Interviewer: The target is a pentatricopeptide (PPR) repeat-containing protein-like sequence from the grass family, Poaceae: MTSNNYDSFVHLIIDFIVKRLEVIMMQKRFSQLGGLQLDKEVRSLINHFSEMSQRPVRDKFSRLSQMSTILNFERVSEILDFWGDNAGHLTWLLTPAEVRRVLGLRIDFRPEAIAALRL

The starting binder is a 119-residue nanobody: QVQLVESGGGLVQAGGSLRLSCAASGSKIIIYDLGWYRQAPGKQRELVAAIISGRRLEYADSVKGRFTISRDNAKNTVYLQMNSLKPGDTAVYYCNLNSFGFVPNLDYWGQGTQVTVSS

How does it sit?

Designer: All three binding loops touch a largely helical site. Numbering each chain sequentially, binder Asp33 in CDR1 and Ser53 in CDR2 engage target Arg43, while binder Phe102 in CDR3 rests against target Leu90 and Trp92. The structures and binding effects here are all computed, not measured.

Interviewer: Does changing binder Asn105 to Tyr reduce binding?

Designer: No, predicted binding holds. Either side chain at this CDR3 position leans on target Arg58. Hydrogen bonds to target Thr91 and His89 disappear elsewhere, and the starting design remains the current lead.

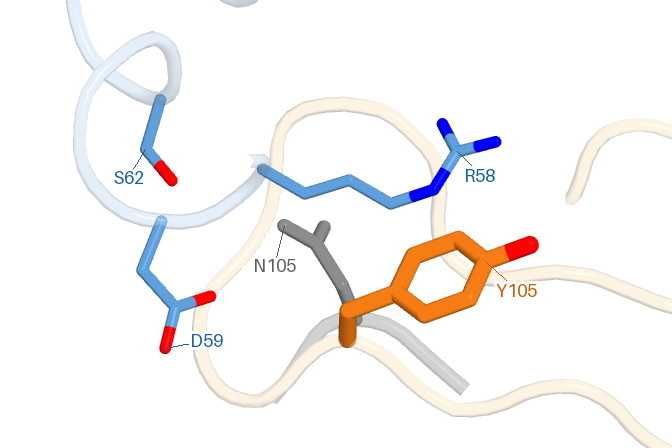
Asn105 to Tyr, with the old side chain gray, the new one orange, and target Arg58, Asp59 and Ser62 blue. Dashes in these pictures mark polar contacts in a single prediction; the text counts only contacts that most of the models share.

Interviewer: Should Pro104 to Met in CDR3 be avoided?

Designer: Yes, predicted binding drops. Proline only grazes target His89 and Leu90, but methionine finds no lasting partner, and binder Tyr32 and Ser99 leave Leu90. Proline may help by shaping the loop.

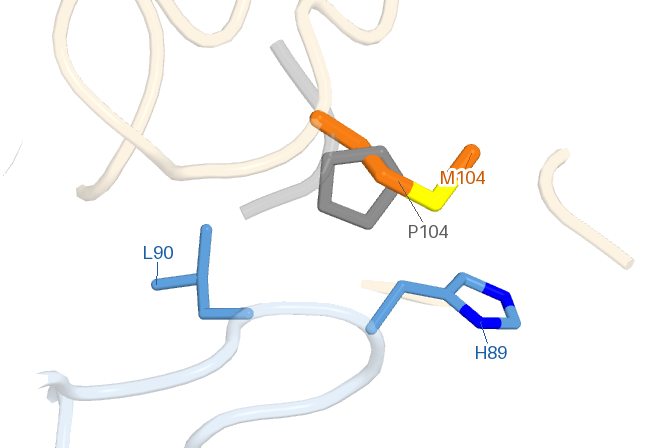
Pro104 to Met, beside target His89 and Leu90.

Interviewer: Does the Arg56 to Tyr variant bind more tightly than the current lead?

Designer: Yes, more tightly in the model. This CDR2 arginine forms a salt bridge with target Asp39 but sits near the positive target Arg43. Tyrosine gives up the bridge, keeps contact with target Lys40 and adds Leu36. Less repulsion and more packing probably outweigh the loss. This becomes the current lead.

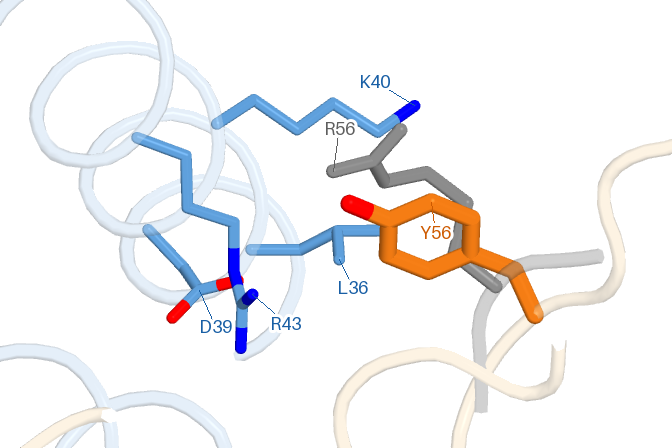
Arg56 to Tyr, with target Leu36, Asp39, Lys40 and Arg43.

Interviewer: Is binding preserved, improved or reduced following Phe102 to Tyr?

Designer: Reduced, by prediction. The ring keeps target Leu90 and Trp92 but loses Phe82. A hydroxyl may be unwelcome in this hydrophobic patch.

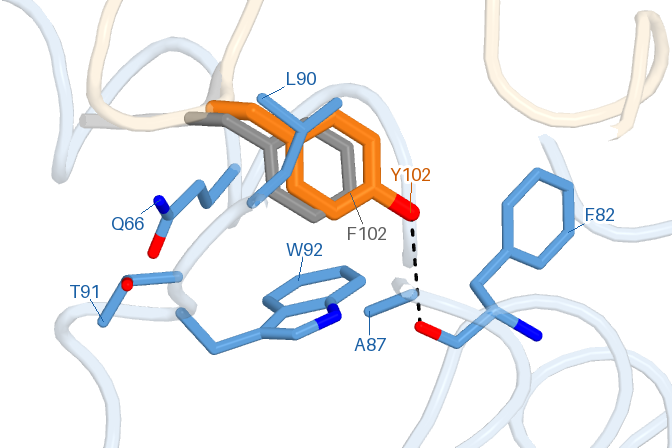
Phe102 to Tyr, near target Phe82, Leu90 and Trp92.

Interviewer: Could Ser53 to Trp with Phe102 to Trp give a tighter hold?

Designer: No, the predicted hold is far looser. Binder Trp102 adds contacts with target Ala87 and Thr91, but position 53 trades hydrogen bonds to target Asp39 and Arg43 for packing against Thr69. Losing those bonds could be the cost, though neither substitution is isolated.

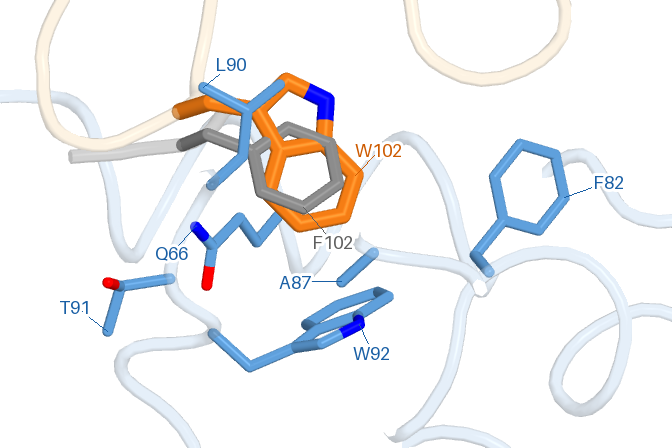
Phe102 to Trp, with target Phe82, Ala87, Leu90, Thr91 and Trp92.

Interviewer: Do Gly101 to Ala and Val103 to Pro together reduce binding?

Designer: No, they increase predicted binding, and the pose shifts. Alanine keeps the backbone hydrogen bond to target Gln66 and nestles against it and Ser65. Proline keeps target Leu93 and adds Ser62, but loses a backbone bond to Thr91. Both may stiffen CDR3, and they join the current lead as a pair.

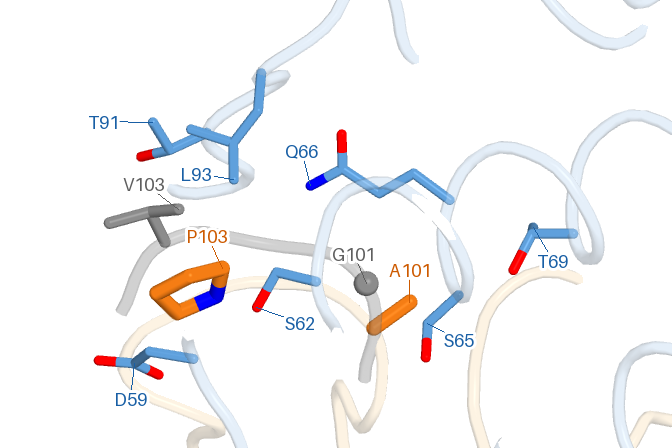
Gly101 to Ala and Val103 to Pro, with target Ser62, Ser65, Gln66, Thr91 and Leu93.

Interviewer: Should Tyr56 to Arg with Phe100 to Trp be avoided?

Designer: Yes, modelled binding drops. Arginine again puts positive charge near target Arg43, now without the Asp39 bridge. In CDR3, tryptophan keeps target Arg43 and Ile46 while exchanging Arg58 for Ser65. The arginine could explain the drop, so tryptophan's own effect is uncertain.

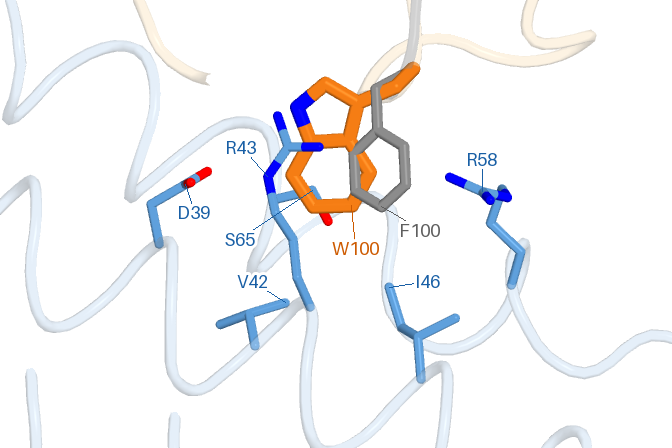
Phe100 to Trp, among target Arg43, Ile46, Arg58 and Ser65.

Interviewer: Does the Asn98 to Asp variant bind more tightly than the current lead?

Designer: No, less tightly in the prediction. This CDR3 position goes from having no regular partner to a salt bridge with target Arg58, while binder Lys28 loses its bridge to target Asp81. These mixed changes don't clearly explain the drop.

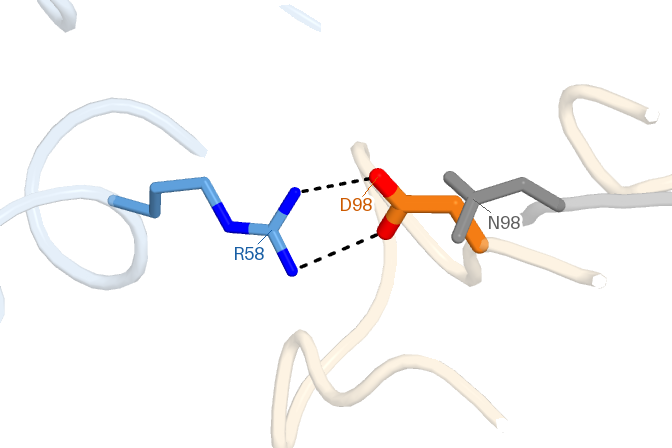
Asn98 to Asp, beside target Arg58.

Interviewer: Is binding preserved, improved or reduced following Phe102 to Asp plus Tyr108 to Asn?

Designer: Greatly reduced in the model, which cannot place the binder reliably. Beforehand, Phe102 contacts target Gln66, Leu90, Thr91 and Trp92, whereas Tyr108, also in CDR3, just brushes target His89. Putting charge in a greasy patch is the likelier cause, but that is inference.

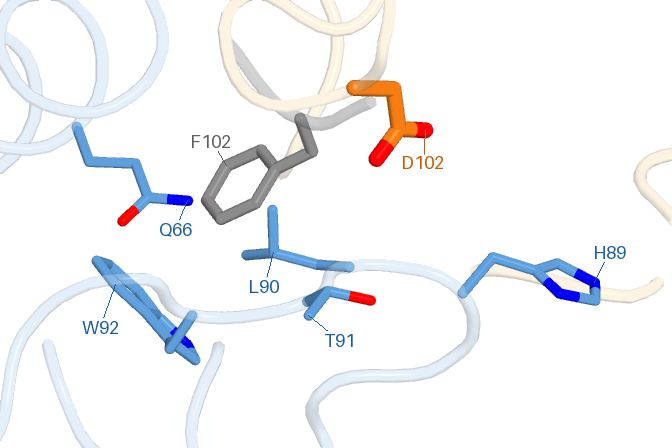
Phe102 to Asp, with target Gln66, Leu90, Thr91 and Trp92.

Interviewer: Could Ala101 to Asn give a tighter hold?

Designer: No, a far looser one is predicted. Asparagine keeps the backbone bond to target Gln66 and adds a hydrogen bond to Thr69, but no longer packs against Gln66. The space may suit a methyl better than a larger amide that must shed water.

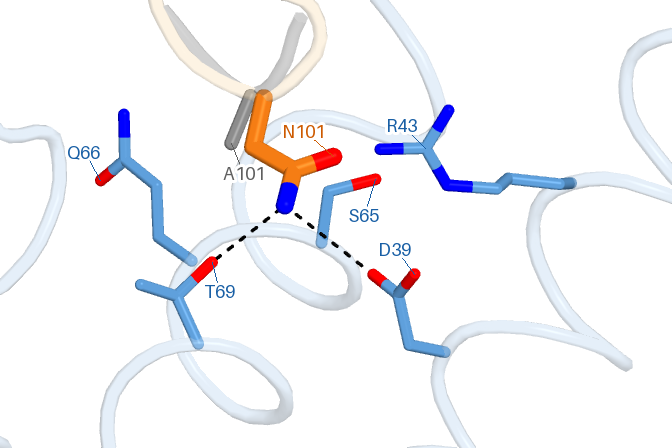
Ala101 to Asn, near target Ser65, Gln66 and Thr69.

Interviewer: Does Tyr56 to Arg combined with Ala101 to Lys reduce binding?

Designer: Yes, predicted binding falls sharply. Both new side chains form salt bridges with target Asp39, yet both bring positive charge near Arg43, and position 101 loses its packing against target Gln66. Repulsion and crowding may each contribute.

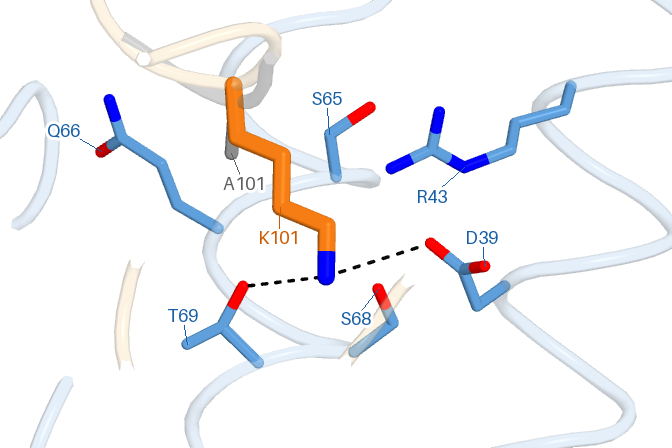
Ala101 to Lys, with target Asp39, Arg43, Ser65, Gln66 and Thr69.

Interviewer: Should Ile31 to Phe in CDR1 be avoided?

Designer: No, it boosts predicted binding. The side chain keeps target Phe82 and Leu90 and exchanges Thr69 and Phe73 for Asn86 and Ala87. Binder Lys28 also moves from target Asp81 to Asn86. A broad ring probably covers this surface better, and the variant becomes the current lead.

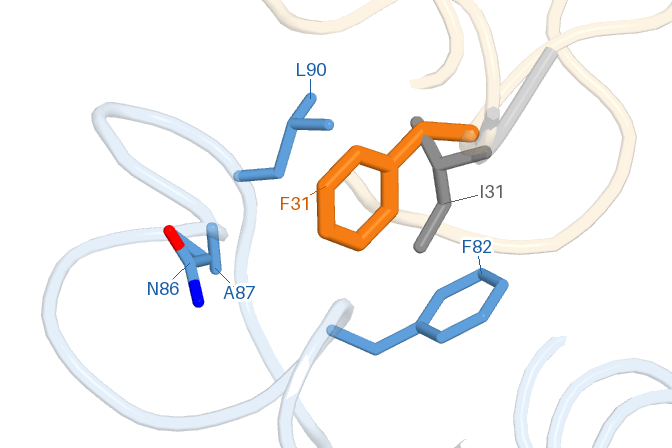
Ile31 to Phe, with the old binder overlaid on the new pose beside target Phe82, Asn86, Ala87 and Leu90.

Interviewer: Does a variant with Phe31 to Ile and Asn105 to Phe bind more tightly than that lead?

Designer: No, far less tightly, as modelled. Isoleucine gives up target Asn86 and Ala87. Binder Asn105 by now hydrogen-bonds to target Asp59 and Ser62, which phenylalanine can only lie against. Both losses plausibly matter.

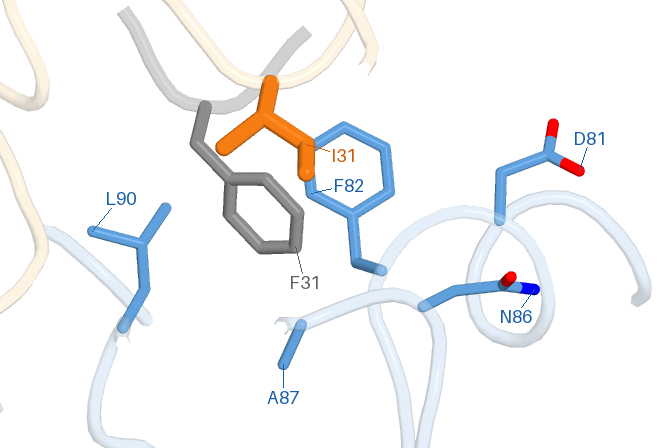
Phe31 to Ile, with target Phe82, Asn86, Ala87 and Leu90.

Interviewer: Is binding preserved, improved or reduced following Ser99 to Asp in CDR3?

Designer: The prediction is a large reduction. The backbone hydrogen bond to target Arg58 survives, so local contacts offer no explanation. Farther away, CDR1 loses contacts with target Asn86 and Asp81.

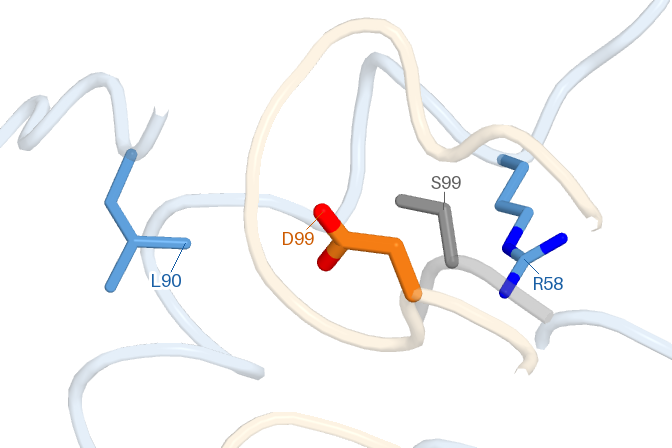
Ser99 to Asp, near target Arg58 and Leu90.

Interviewer: Could Ile30 to Lys with Phe102 to Ile tighten the hold?

Designer: No, the computed hold is much looser. In CDR1, Ile30 rests on target Asp81 and Phe82, which lysine hardly reaches. Binder Ile102 keeps target Leu90 but loses Gln66 and Trp92. Packing thins at both sites, so neither alone can be blamed.

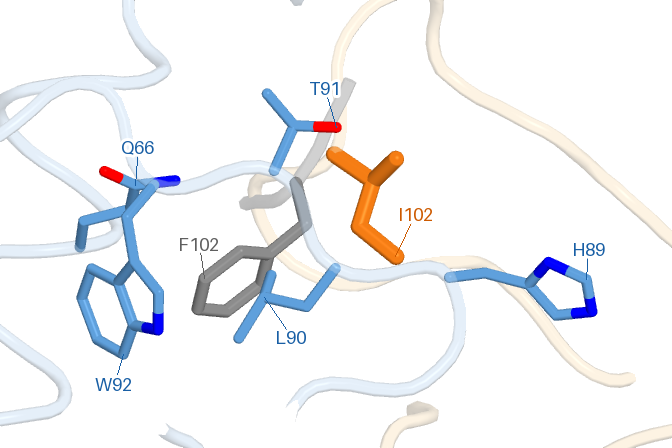
Phe102 to Ile, with target Gln66, Leu90 and Trp92.

Interviewer: With binder Phe31 in place, does Ala101 to Asn reduce binding?

Designer: Yes, predicted binding falls, though less steeply than before. Asparagine again gains a hydrogen bond to target Thr69 and loses packing against Gln66, supporting the idea that alanine fits better.

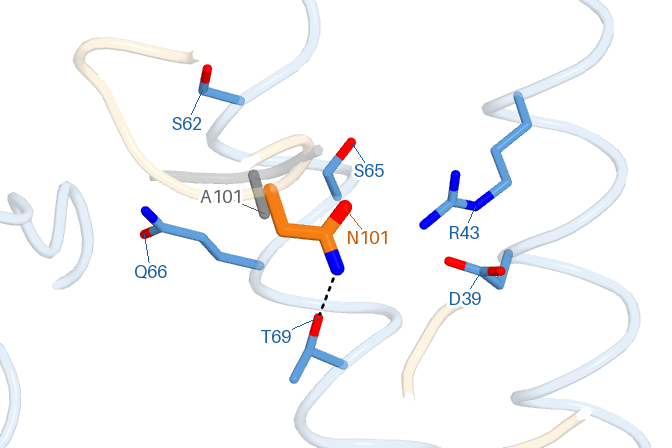
Ala101 to Asn, among target Ser62, Ser65, Gln66 and Thr69.

Interviewer: Should Pro103 to Val with Asn105 to Gly be avoided?

Designer: Yes, expected binding drops a long way. Valine keeps target Leu93 and the backbone bond to Thr91 that proline now makes, but loses packing against Ser62 and Thr91. Glycine forfeits the hydrogen bonds to target Asp59 and Ser62. Together they may also make CDR3 floppier.

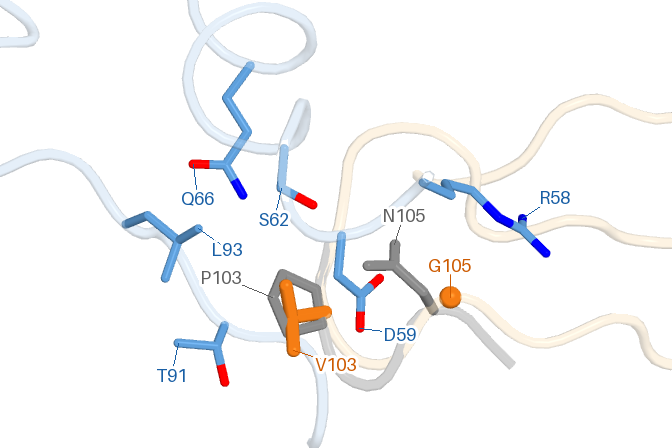
Pro103 to Val and Asn105 to Gly, with target Arg58, Asp59, Ser62, Thr91 and Leu93.

Interviewer: Does the Asp33 to Ser variant bind more tightly than the current lead?

Designer: No, less tightly by prediction. The salt bridge with target Arg43 becomes a hydrogen bond, suggesting that the negative charge itself is useful here.

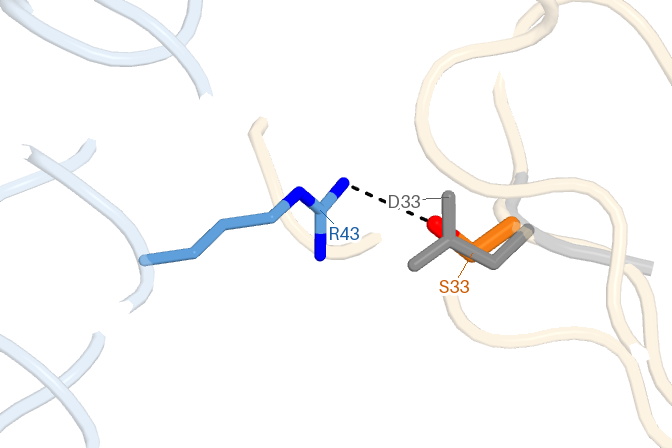
Asp33 to Ser, beside target Arg43.

Interviewer: Which design comes out best overall?

Designer: The one carrying Ile31 to Phe, Arg56 to Tyr, Gly101 to Ala and Val103 to Pro. It is predicted to bind far better than the start, with a confidently modelled interface: QVQLVESGGGLVQAGGSLRLSCAASGSKIIFYDLGWYRQAPGKQRELVAAIISGRYLEYADSVKGRFTISRDNAKNTVYLQMNSLKPGDTAVYYCNLNSFAFPPNLDYWGQGTQVTVSS

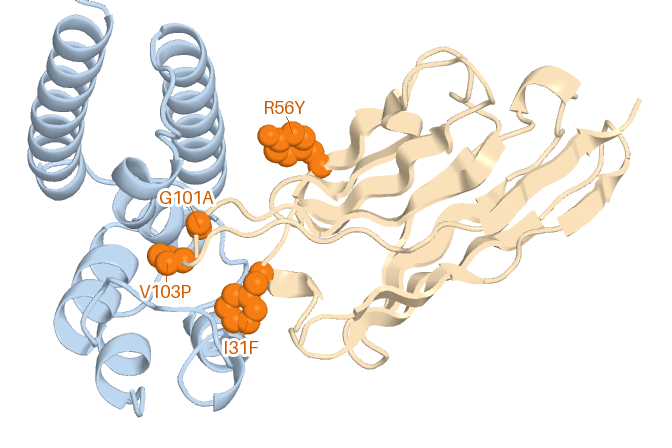
The final complex, with the target pale blue, the binder pale orange and side chains that differ from the start as orange spheres.

Interviewer: So what does this target want from a binder?

Designer: The predictions favor phenylalanine at binder positions 31 and 102, covering the target's hydrophobic patch of Phe82, Leu90 and Trp92. Around target Arg43, they favor a negative Asp33, a neutral aromatic Tyr56 and probably a small, hydrogen-bonding Ser53 on the binder. In CDR3, they favor compact Ala101 paired with Pro103, and Pro104 beside them. Binder Asn105 offers hydrogen bonds to target Asp59 and Ser62, although tyrosine does about as well in the starting design.

They disfavor positive charge near target Arg43, larger polar side chains at binder position 101, a hydroxyl on the ring at 102, and aspartate at 98 or 99. An added salt bridge or hydrogen bond is not enough by itself, since several variants gain one and are still predicted to bind less well.